The starting design is a 73-residue minibinder that lays two helices and their connecting loop against ADP-ribosylation factor-like protein 4D, a small GTPase. Every structure and binding effect described here is computed, and however plausible, none has been measured.

Target: MGNHLTEMAPTASSFLPHFQALHVVVIGLDSAGKTSLLYRLKFKEFVQSVPTKGFNTEKIRVPLGGSRGITFQVWDVGGQEKLRPLWRSYTRRTDGLVFVVDAAEAERLEEAKVELHRISRASDNQGVPVLVLANKQDQPGALSAAEVEKRLAVRELAAATLTHVQGCSAVDGLGLQQGLERLYEMILKRKKAARGGKKRR

Starting design: SEDEYIWELMGRAQILFHQKYQRGELDNFSSERLEELFEEIMEIIEKGGENGEDPDDVFNEVKELIHRYIREQ

Computed backbone of the complex, before any changes:
């Protein structure tokens, strides 16, 4: 009966509507494991038979220290070479960028580096924070987060935007919560800086 | 809000664009032409948000633009 939608108020008054949804774009090369990561975050479990992925949109609620959590509106954009030009259009209106790499497939890291720097340079006009997920840490031979950071030259981006590299696995779920917490912190830090931007020259 | 408006329409456009990609309707596009198309889509959506236009009307403009680009290939 009363279809008045005002009843969804959270109890934590200091976090009202400003955190209703954060828009996050998830990109990376084809087969980096983006869809498996989204399903792990959405369902809190590994989905073994994930179909070959093109495109998904999901709302994902991430708990943060017992608060009501943060809702990410996530776009999982296809990583096929033909479609990569479209990434830029999504990233320039987003609060955060997640770039997923297959840490167990070292031979494609140079390709991933090229794409990461291309999209982050477009994002430099916006200053969008970048979380790099070094995925598939459950596999033998996966490069560590530190090695992925070096191979992708992520520190070169850090001069222009907030960055973090996080090792993770959709299979066992390690690193995903920590990575999203760091992304959230970077998003908040950027939003604070935007409100106080007059202090810089 | 205007940001939610833009995000919603971007999502609709991405779903449509992916469907056309899966059907092979974009196979003959160069990278530059795809970038041009998407930049025009973004301009339509952003202008619609700034002007408070009906999202369904704006999305119809986006569909017509995509159809025109495909036809002109």
């Amino acid at each position: 009966m009363g279809n008045h939608l005002t009843e969804m108020a959270p109890t934590a008054s200091s976090f009202l509507p400003h955190f209703q949804a954060l828009h996050v774009v998830v990109i990376g090369l084809d087969s980096a494991g983006k869809t498996s990561l989204l399903y792990r975050l959405k369902f809190k479990e590994f989905v073994q038979s994930v179909p070959t992925k093109g495109f998904n949109t999901e709302k994902i609620r991430v708990p943060l220290g017992g608060s009501r959590g943060i809702t990410f509106q996530v776009w999982d954009v296809g990583g096929q070479e033909k479609l990569r030009p479209l990434w830029r259009s999504y990233t320039r209106r987003t609060d955060g960028l997640v770039f997923v790499v297959d840490a167990a497939e070292a031979e494609r890291l140079e390709e991933a580096k090229v794409e990461l720097h291309r999209i982050s340079r477009a994002s430099d006009n916006q200053g969008v924070p970048v979380l790099v997920l070094a995925n598939k840490q459950d596999q033998p031979g996966a490069l560590s987060a530190a090695e992925v950071e070096k191979r992708l030259a992520v520190r070169e981006l850090a001069a222009a935007t907030l960055t973090h590299v996080q090792g993770c696995s959709a299979v066992d779920g390690l690193g995903l919560q920590q990575g999203l917490e760091r992304l959230y912190e970077m998003i908040l830090k950027r939003k604070k800086a935007a409100r106080g931007g007059k202090k810089r020259r | 809000s205007e940001d939610e408006y833009i995000w919603e329409l971007m999502g609709r456009a991405q779903i449509l664009f992916h469907q056309k990609y899966q059907r092979g309707e974009l196979d003959n596009f160069s990278s530059e032409r795809l970038e041009e198309l998407f930049e025009e889509i973004m301009e339509i959506i952003e202008k619609g948000g700034e002007n408070g236009e009906d999202p369904d009307d704006v999305f119809n403009e986006v569909k017509e633009l995509i159809h025109r680009y495909i036809r002109e290939q």

The binder's first helix runs across the target's H23, W75, F55 and Y90. Its loop makes backbone hydrogen bonds with the target's K82, and its second helix covers the target's P85, L86 and S89. Each variant is compared with the template, the best design so far, and all edits are to the binder.

What does E46I do?

Prediction: Computed binding stays about level. E46 forms a salt bridge with the target's R93, whereas isoleucine simply rests against it. The binder's D3 picks up a bridge to R93, which may compensate.

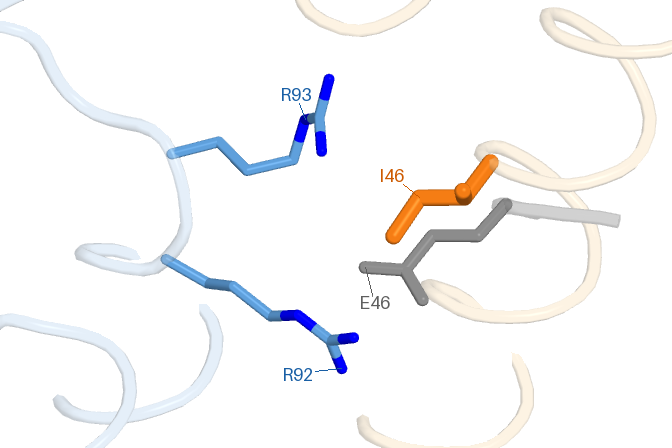
E46I near the target's R92 and R93, with the old side chain gray, the new one orange and target residues blue. Dashes in these pictures mark polar contacts in a single prediction; a bond that most other predictions lack is treated as absent in the text.

How do H18Y, F38K and E39Y fare together?

Prediction: They are predicted to weaken binding. The variant cannot be placed reliably, so its contacts are unknown. In the template, H18 lies against the target's G54 and F55, E39 grazes R92, and F38 covers L86, S89 and Y90. A charge on that largely nonpolar last patch is a plausible but untested cause.

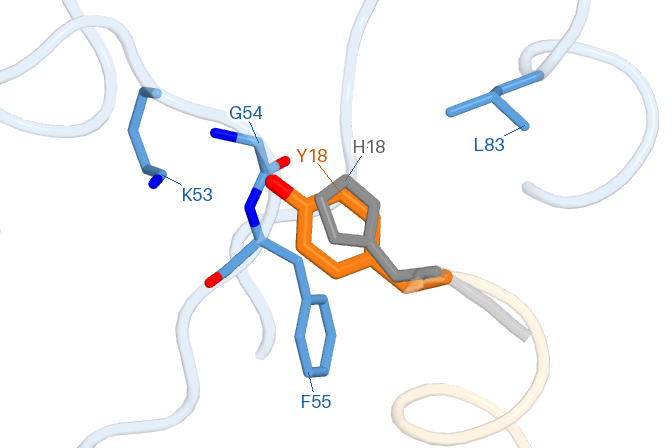
H18Y, laid onto the template's pose, beside the target's K53, G54, F55 and L83.

What about Q14W, H18E and E39Q?

Prediction: This variant is predicted to bind better and becomes the template. Q14 touches the target's F55, W75 and Y90. Tryptophan gives up W75 but also reaches V77, G78, L83 and L86, and hydrogen-bonds to the backbone of G54. E18 hydrogen-bonds to the target's Q80, while Q39 has no lasting contact. A large ring filling a hydrophobic hollow seems the likeliest explanation, though no variant isolates it.

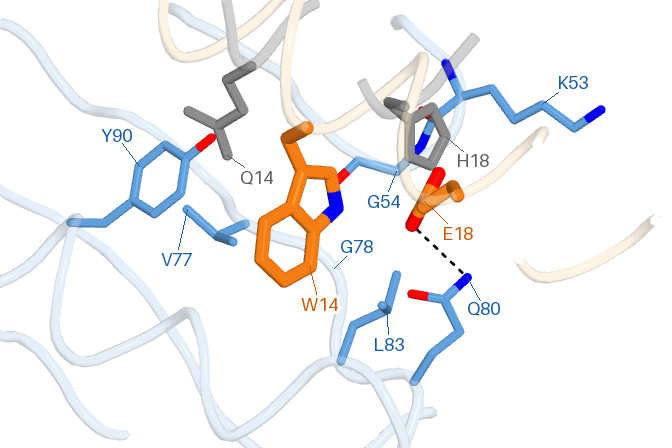
Q14W and H18E among the target's G54, V77, Q80, L83 and Y90.

Do S1E, E4M and L26F change anything?

Prediction: There is little change in computed binding. E1 only brushes the target's R68, and M4 trades a salt bridge with K59 for a faint touch on T71. The backbone of F26 hydrogen-bonds to the target's K82. The pose shifts, with gains and losses that appear to cancel.

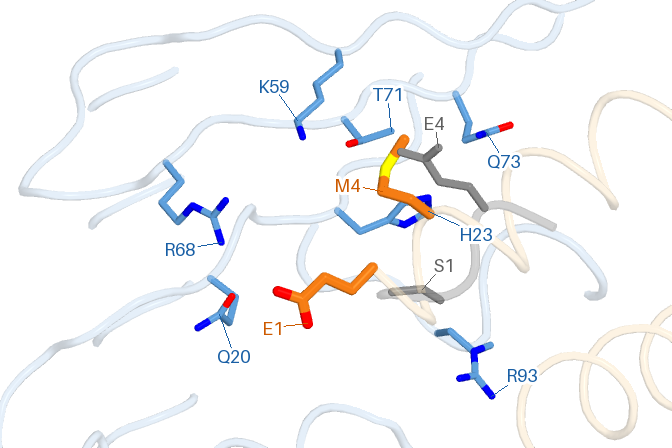
E4M and S1E near the target's K59, R68 and T71.

What happens with F17M alone?

Prediction: The design is predicted to bind far more tightly, and this is the new template. Phenylalanine sits against the target's L86, while methionine hardly meets it. The binder's E4 loses its salt bridge, but E18 gains a hydrogen bond to the backbone of the target's G54, and the L26 backbone gains one to K82. Perhaps a slimmer, flexible side chain lets its neighbors settle more closely.

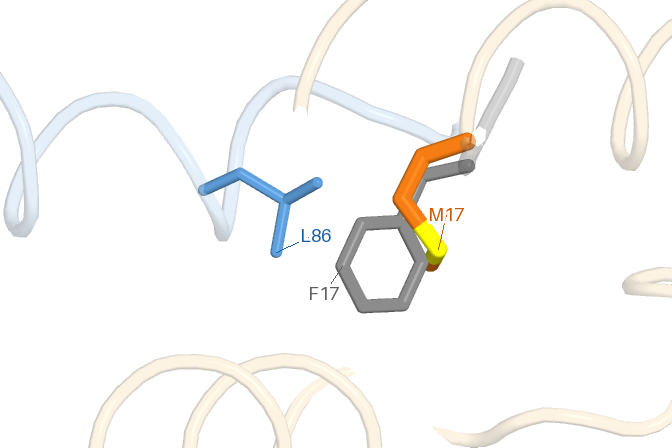
F17M beside the target's L86.

Where do L26N, D27E and F38H lead?

Prediction: Computed binding goes down sharply. N26 loses the backbone hydrogen bond to the target's K82, although E27 keeps its own. H38 still meets the target's L86 and hydrogen-bonds to Y90, but leaves S89. The binder's Y21 also comes off the target's L83. Polar replacements for leucine and phenylalanine may suit this region poorly.

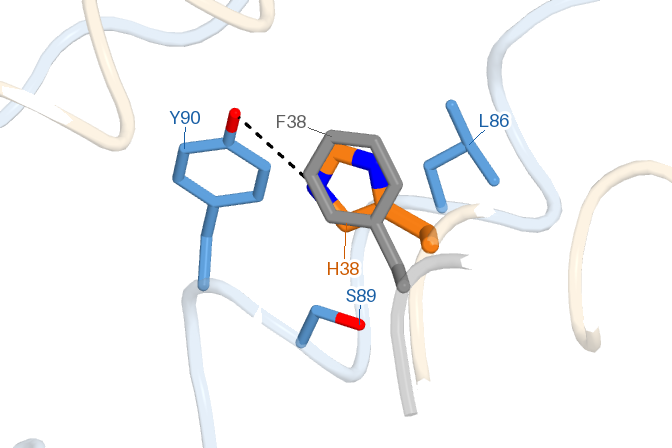
F38H with the target's L86, S89 and Y90.

And E2K, M42R and E46L?

Prediction: The variant is predicted to bind about as well as the template. Position 2 stays clear of the target, and L46 gives up the salt bridge to the target's R93. Where M42 leans on R93, arginine hydrogen-bonds to the backbone of S89 but brings positive charge near R92 and R93. These effects may offset one another.

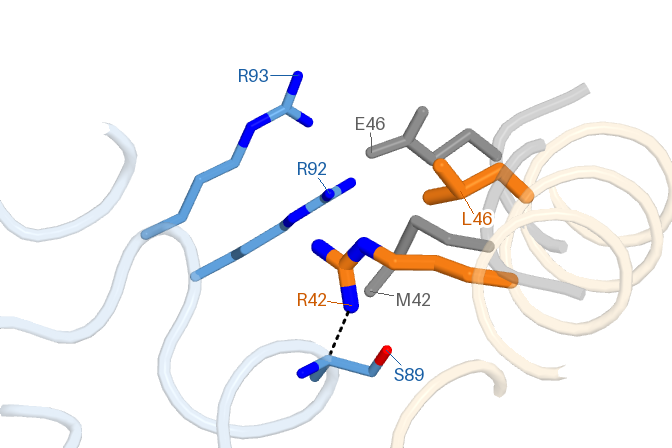
M42R and E46L near the target's S89, R92 and R93.

Does A13V make a difference?

Prediction: It is predicted to bind worse. Alanine and valine both just skim the target's Y90, so the direct contacts explain little. The binder's E18 loses its hydrogen bond to the target's Q80, hinting that the branched side chain, which is less comfortable in a helix, nudges the fit.

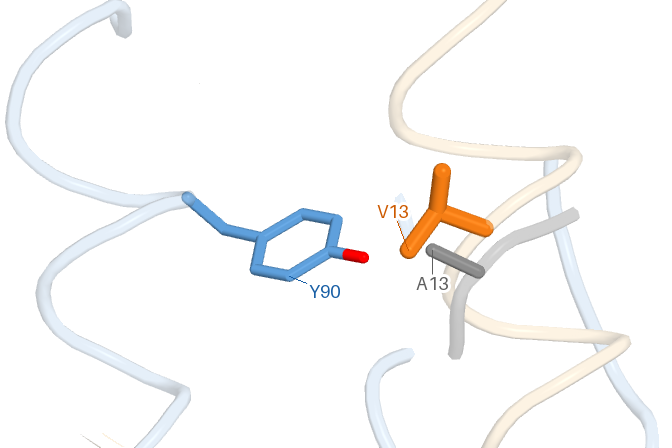
A13V next to the target's Y90.

What comes of W7Y, M10K and I15N?

Prediction: Computed binding goes down. W7 spreads over the target's H23, V25, W75, Y90, R93 and T94. The smaller tyrosine hydrogen-bonds to H23 and touches Q73 and W75, but leaves the rest. K10 keeps methionine's contact with the target's Y90 while placing a like charge near R92, and position 15 remains marginal. Lost coverage and repulsion could both contribute.

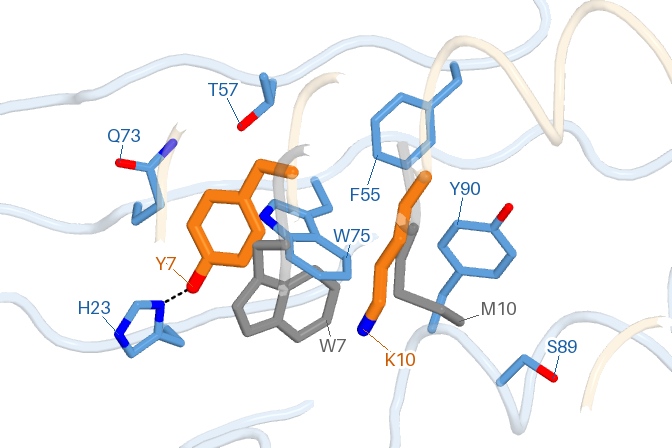
W7Y and M10K near the target's H23, Q73, W75 and Y90.

What does M10K do by itself?

Prediction: This edit is predicted to weaken binding greatly. Methionine nestles against the target's S89 and Y90, whereas lysine leaves S89 and hydrogen-bonds to the backbone of Y90 and R92. The pose shifts, parting the binder's W7, W14 and E18 from contacts with the target's Y90, F55 and G54, respectively. On this template, the new bonds seem to come at the neighbors' expense.

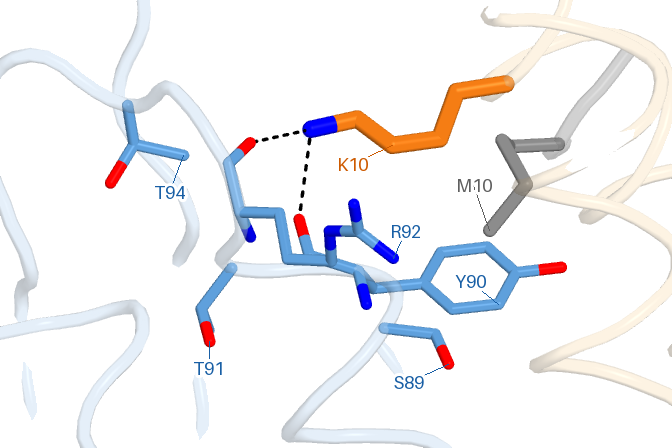
M10K with the target's S89, Y90 and R92.

How about S1I, M10Y and E35S?

Prediction: The variant is predicted to bind much more weakly, and its placement is too uncertain to read contacts. S1 has no steady contact to lose, but E35S removes the charge that pairs with the target's R88. A rigid ring at position 10 might also crowd the target's S89 and Y90.

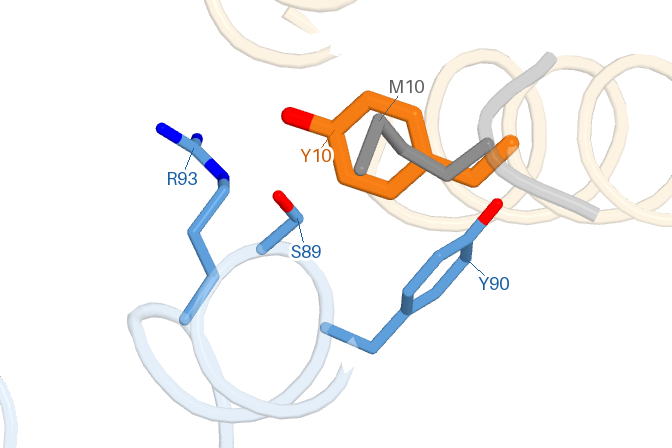
M10Y near the target's S89, Y90 and R93.

What follows from the charge reversal E35R?

Prediction: Computed binding hardly moves. Glutamate touches the target's P85 and forms a salt bridge with R88. Arginine lies along both despite the like charge, suggesting that this bridge is dispensable when a long side chain keeps the surface covered.

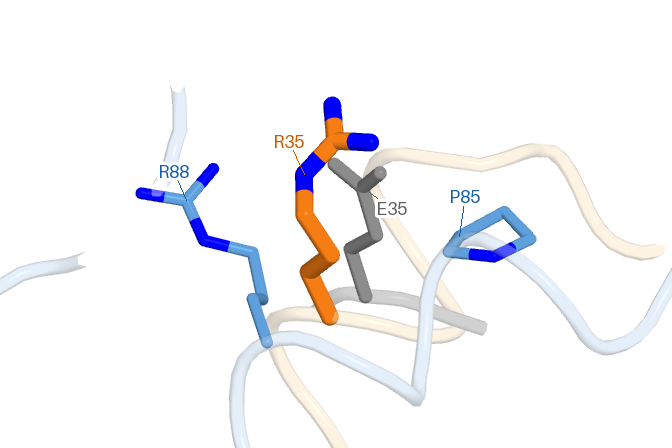
E35R beside the target's P85 and R88.

What is the effect of S31Y, E35F and M42F?

Prediction: They are predicted to weaken binding substantially. Y31 keeps serine's contact with the target's P85 and reaches R118. F35 leaves P85 and rests on R88 without a salt bridge, while F42 extends from R93 to R92. Farther away, the binder's W7 loses the target's V25, and E18 loses its hydrogen bond to G54. Added bulk on the second helix may unseat the first.

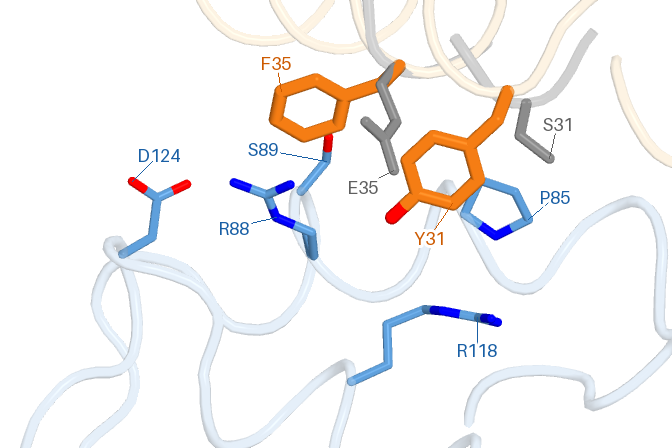
E35F and S31Y near the target's P85, R88 and R118.

How does the design respond to S1D, E18H and Y21F?

Prediction: It is predicted to bind worse. D1 stays off the target, and F21 keeps tyrosine's contacts with the target's Q80, K82 and L83. The visible change is at position 18, where glutamate's hydrogen bonds to the target's G54 and Q80 give way to one with the K53 backbone, plus contact with K53 and L83. That may be a poor trade.

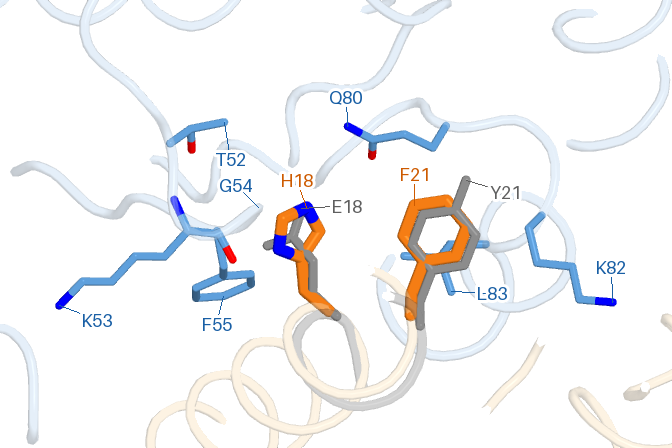
E18H and Y21F with the target's K53, G54, Q80, K82 and L83.

What do M10K, E18Y and S31D do in combination?

Prediction: Computed binding goes up, and all of these edits enter the template. Y18 exchanges glutamate's hydrogen bonds for a broad contact across the target's K53, G54 and L83. D31 touches the target's P85 as serine does, K10 again bonds to the backbone of Y90 and R92, and the binder's Q39 gains a backbone hydrogen bond to S89. Since M10K alone fares badly, its companions apparently offset or accommodate it.

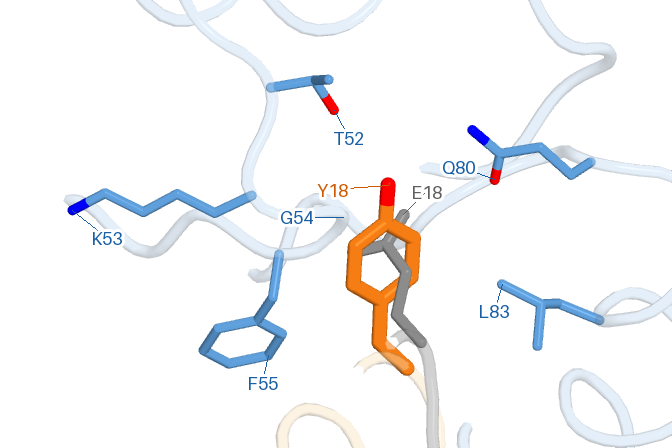
E18Y among the target's K53, G54, Q80 and L83.

What does Y18H do here?

Prediction: The design is predicted to bind far worse. Histidine keeps the target's L83 but loses K53 and G54. This single edit suggests that tyrosine's larger ring matters for spanning those residues.

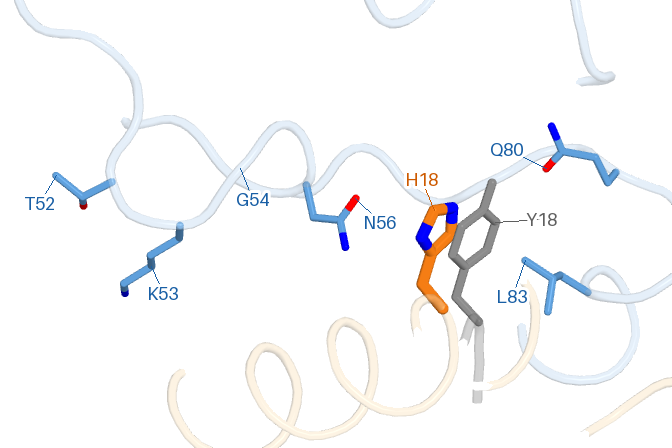
Y18H near the target's K53, G54 and L83.

And D27Y, D31T and L34S?

Prediction: Computed binding drops steeply, and no dependable pose emerges. In the template, the D27 backbone bonds to the target's K82, D31 touches P85, and L34 sits against K82 and L86. Losing the leucine's hydrophobic bulk could loosen this corner, but the edits cannot be separated.

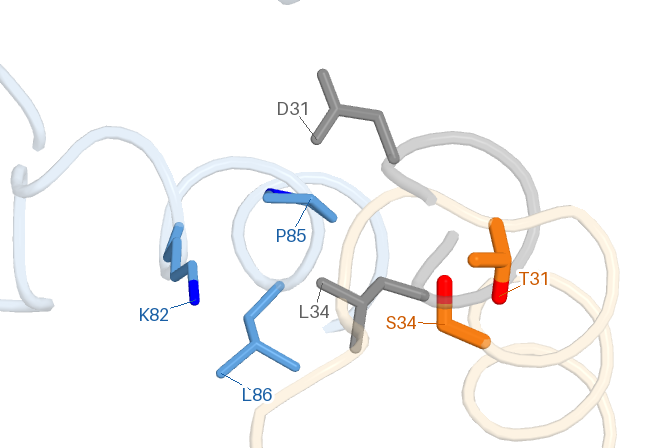
L34S and D31T near the target's K82, P85 and L86.

The best design overall carries M10K, Q14W, F17M, H18Y, S31D and E39Q relative to the start. It is predicted to bind far better, with a confidently modelled interface.

Final design: SEDEYIWELKGRAWILMYQKYQRGELDNFSDERLEELFQEIMEIIEKGGENGEDPDDVFNEVKELIHRYIREQ

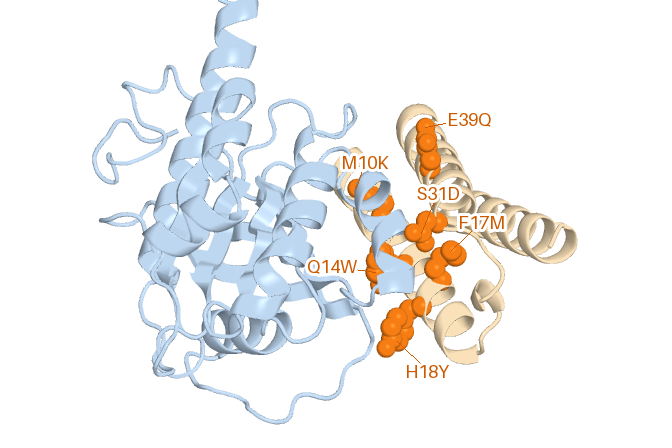
The final complex, with the target pale blue, the binder pale orange and side chains that differ from the start as orange spheres.

The predictions favor large aromatic side chains along the binder's first helix: W7 over the target's H23, V25 and W75, W14 in the hollow lined by F55, V77, L83, L86 and Y90, and Y18 across K53 and G54. Between them, they prefer small alanine at 13 and flexible methionine at 17, the latter being the clearest single-edit gain.

The favored design also keeps its loop backbone bonded to the target's K82, with Y21 beside it and hydrophobic L34 and F38 over the target's L86. Acidic residues complement the target's R88, R92 and R93, although the salt bridges from binder positions 35 and 46 look replaceable.

The predictions argue against histidine at 18 and against lysine at 10 without accompanying edits. On weaker evidence from combined edits, they also discourage a smaller ring at 7, polar residues at 34 or 38, and aromatics introduced together at 31, 35 and 42.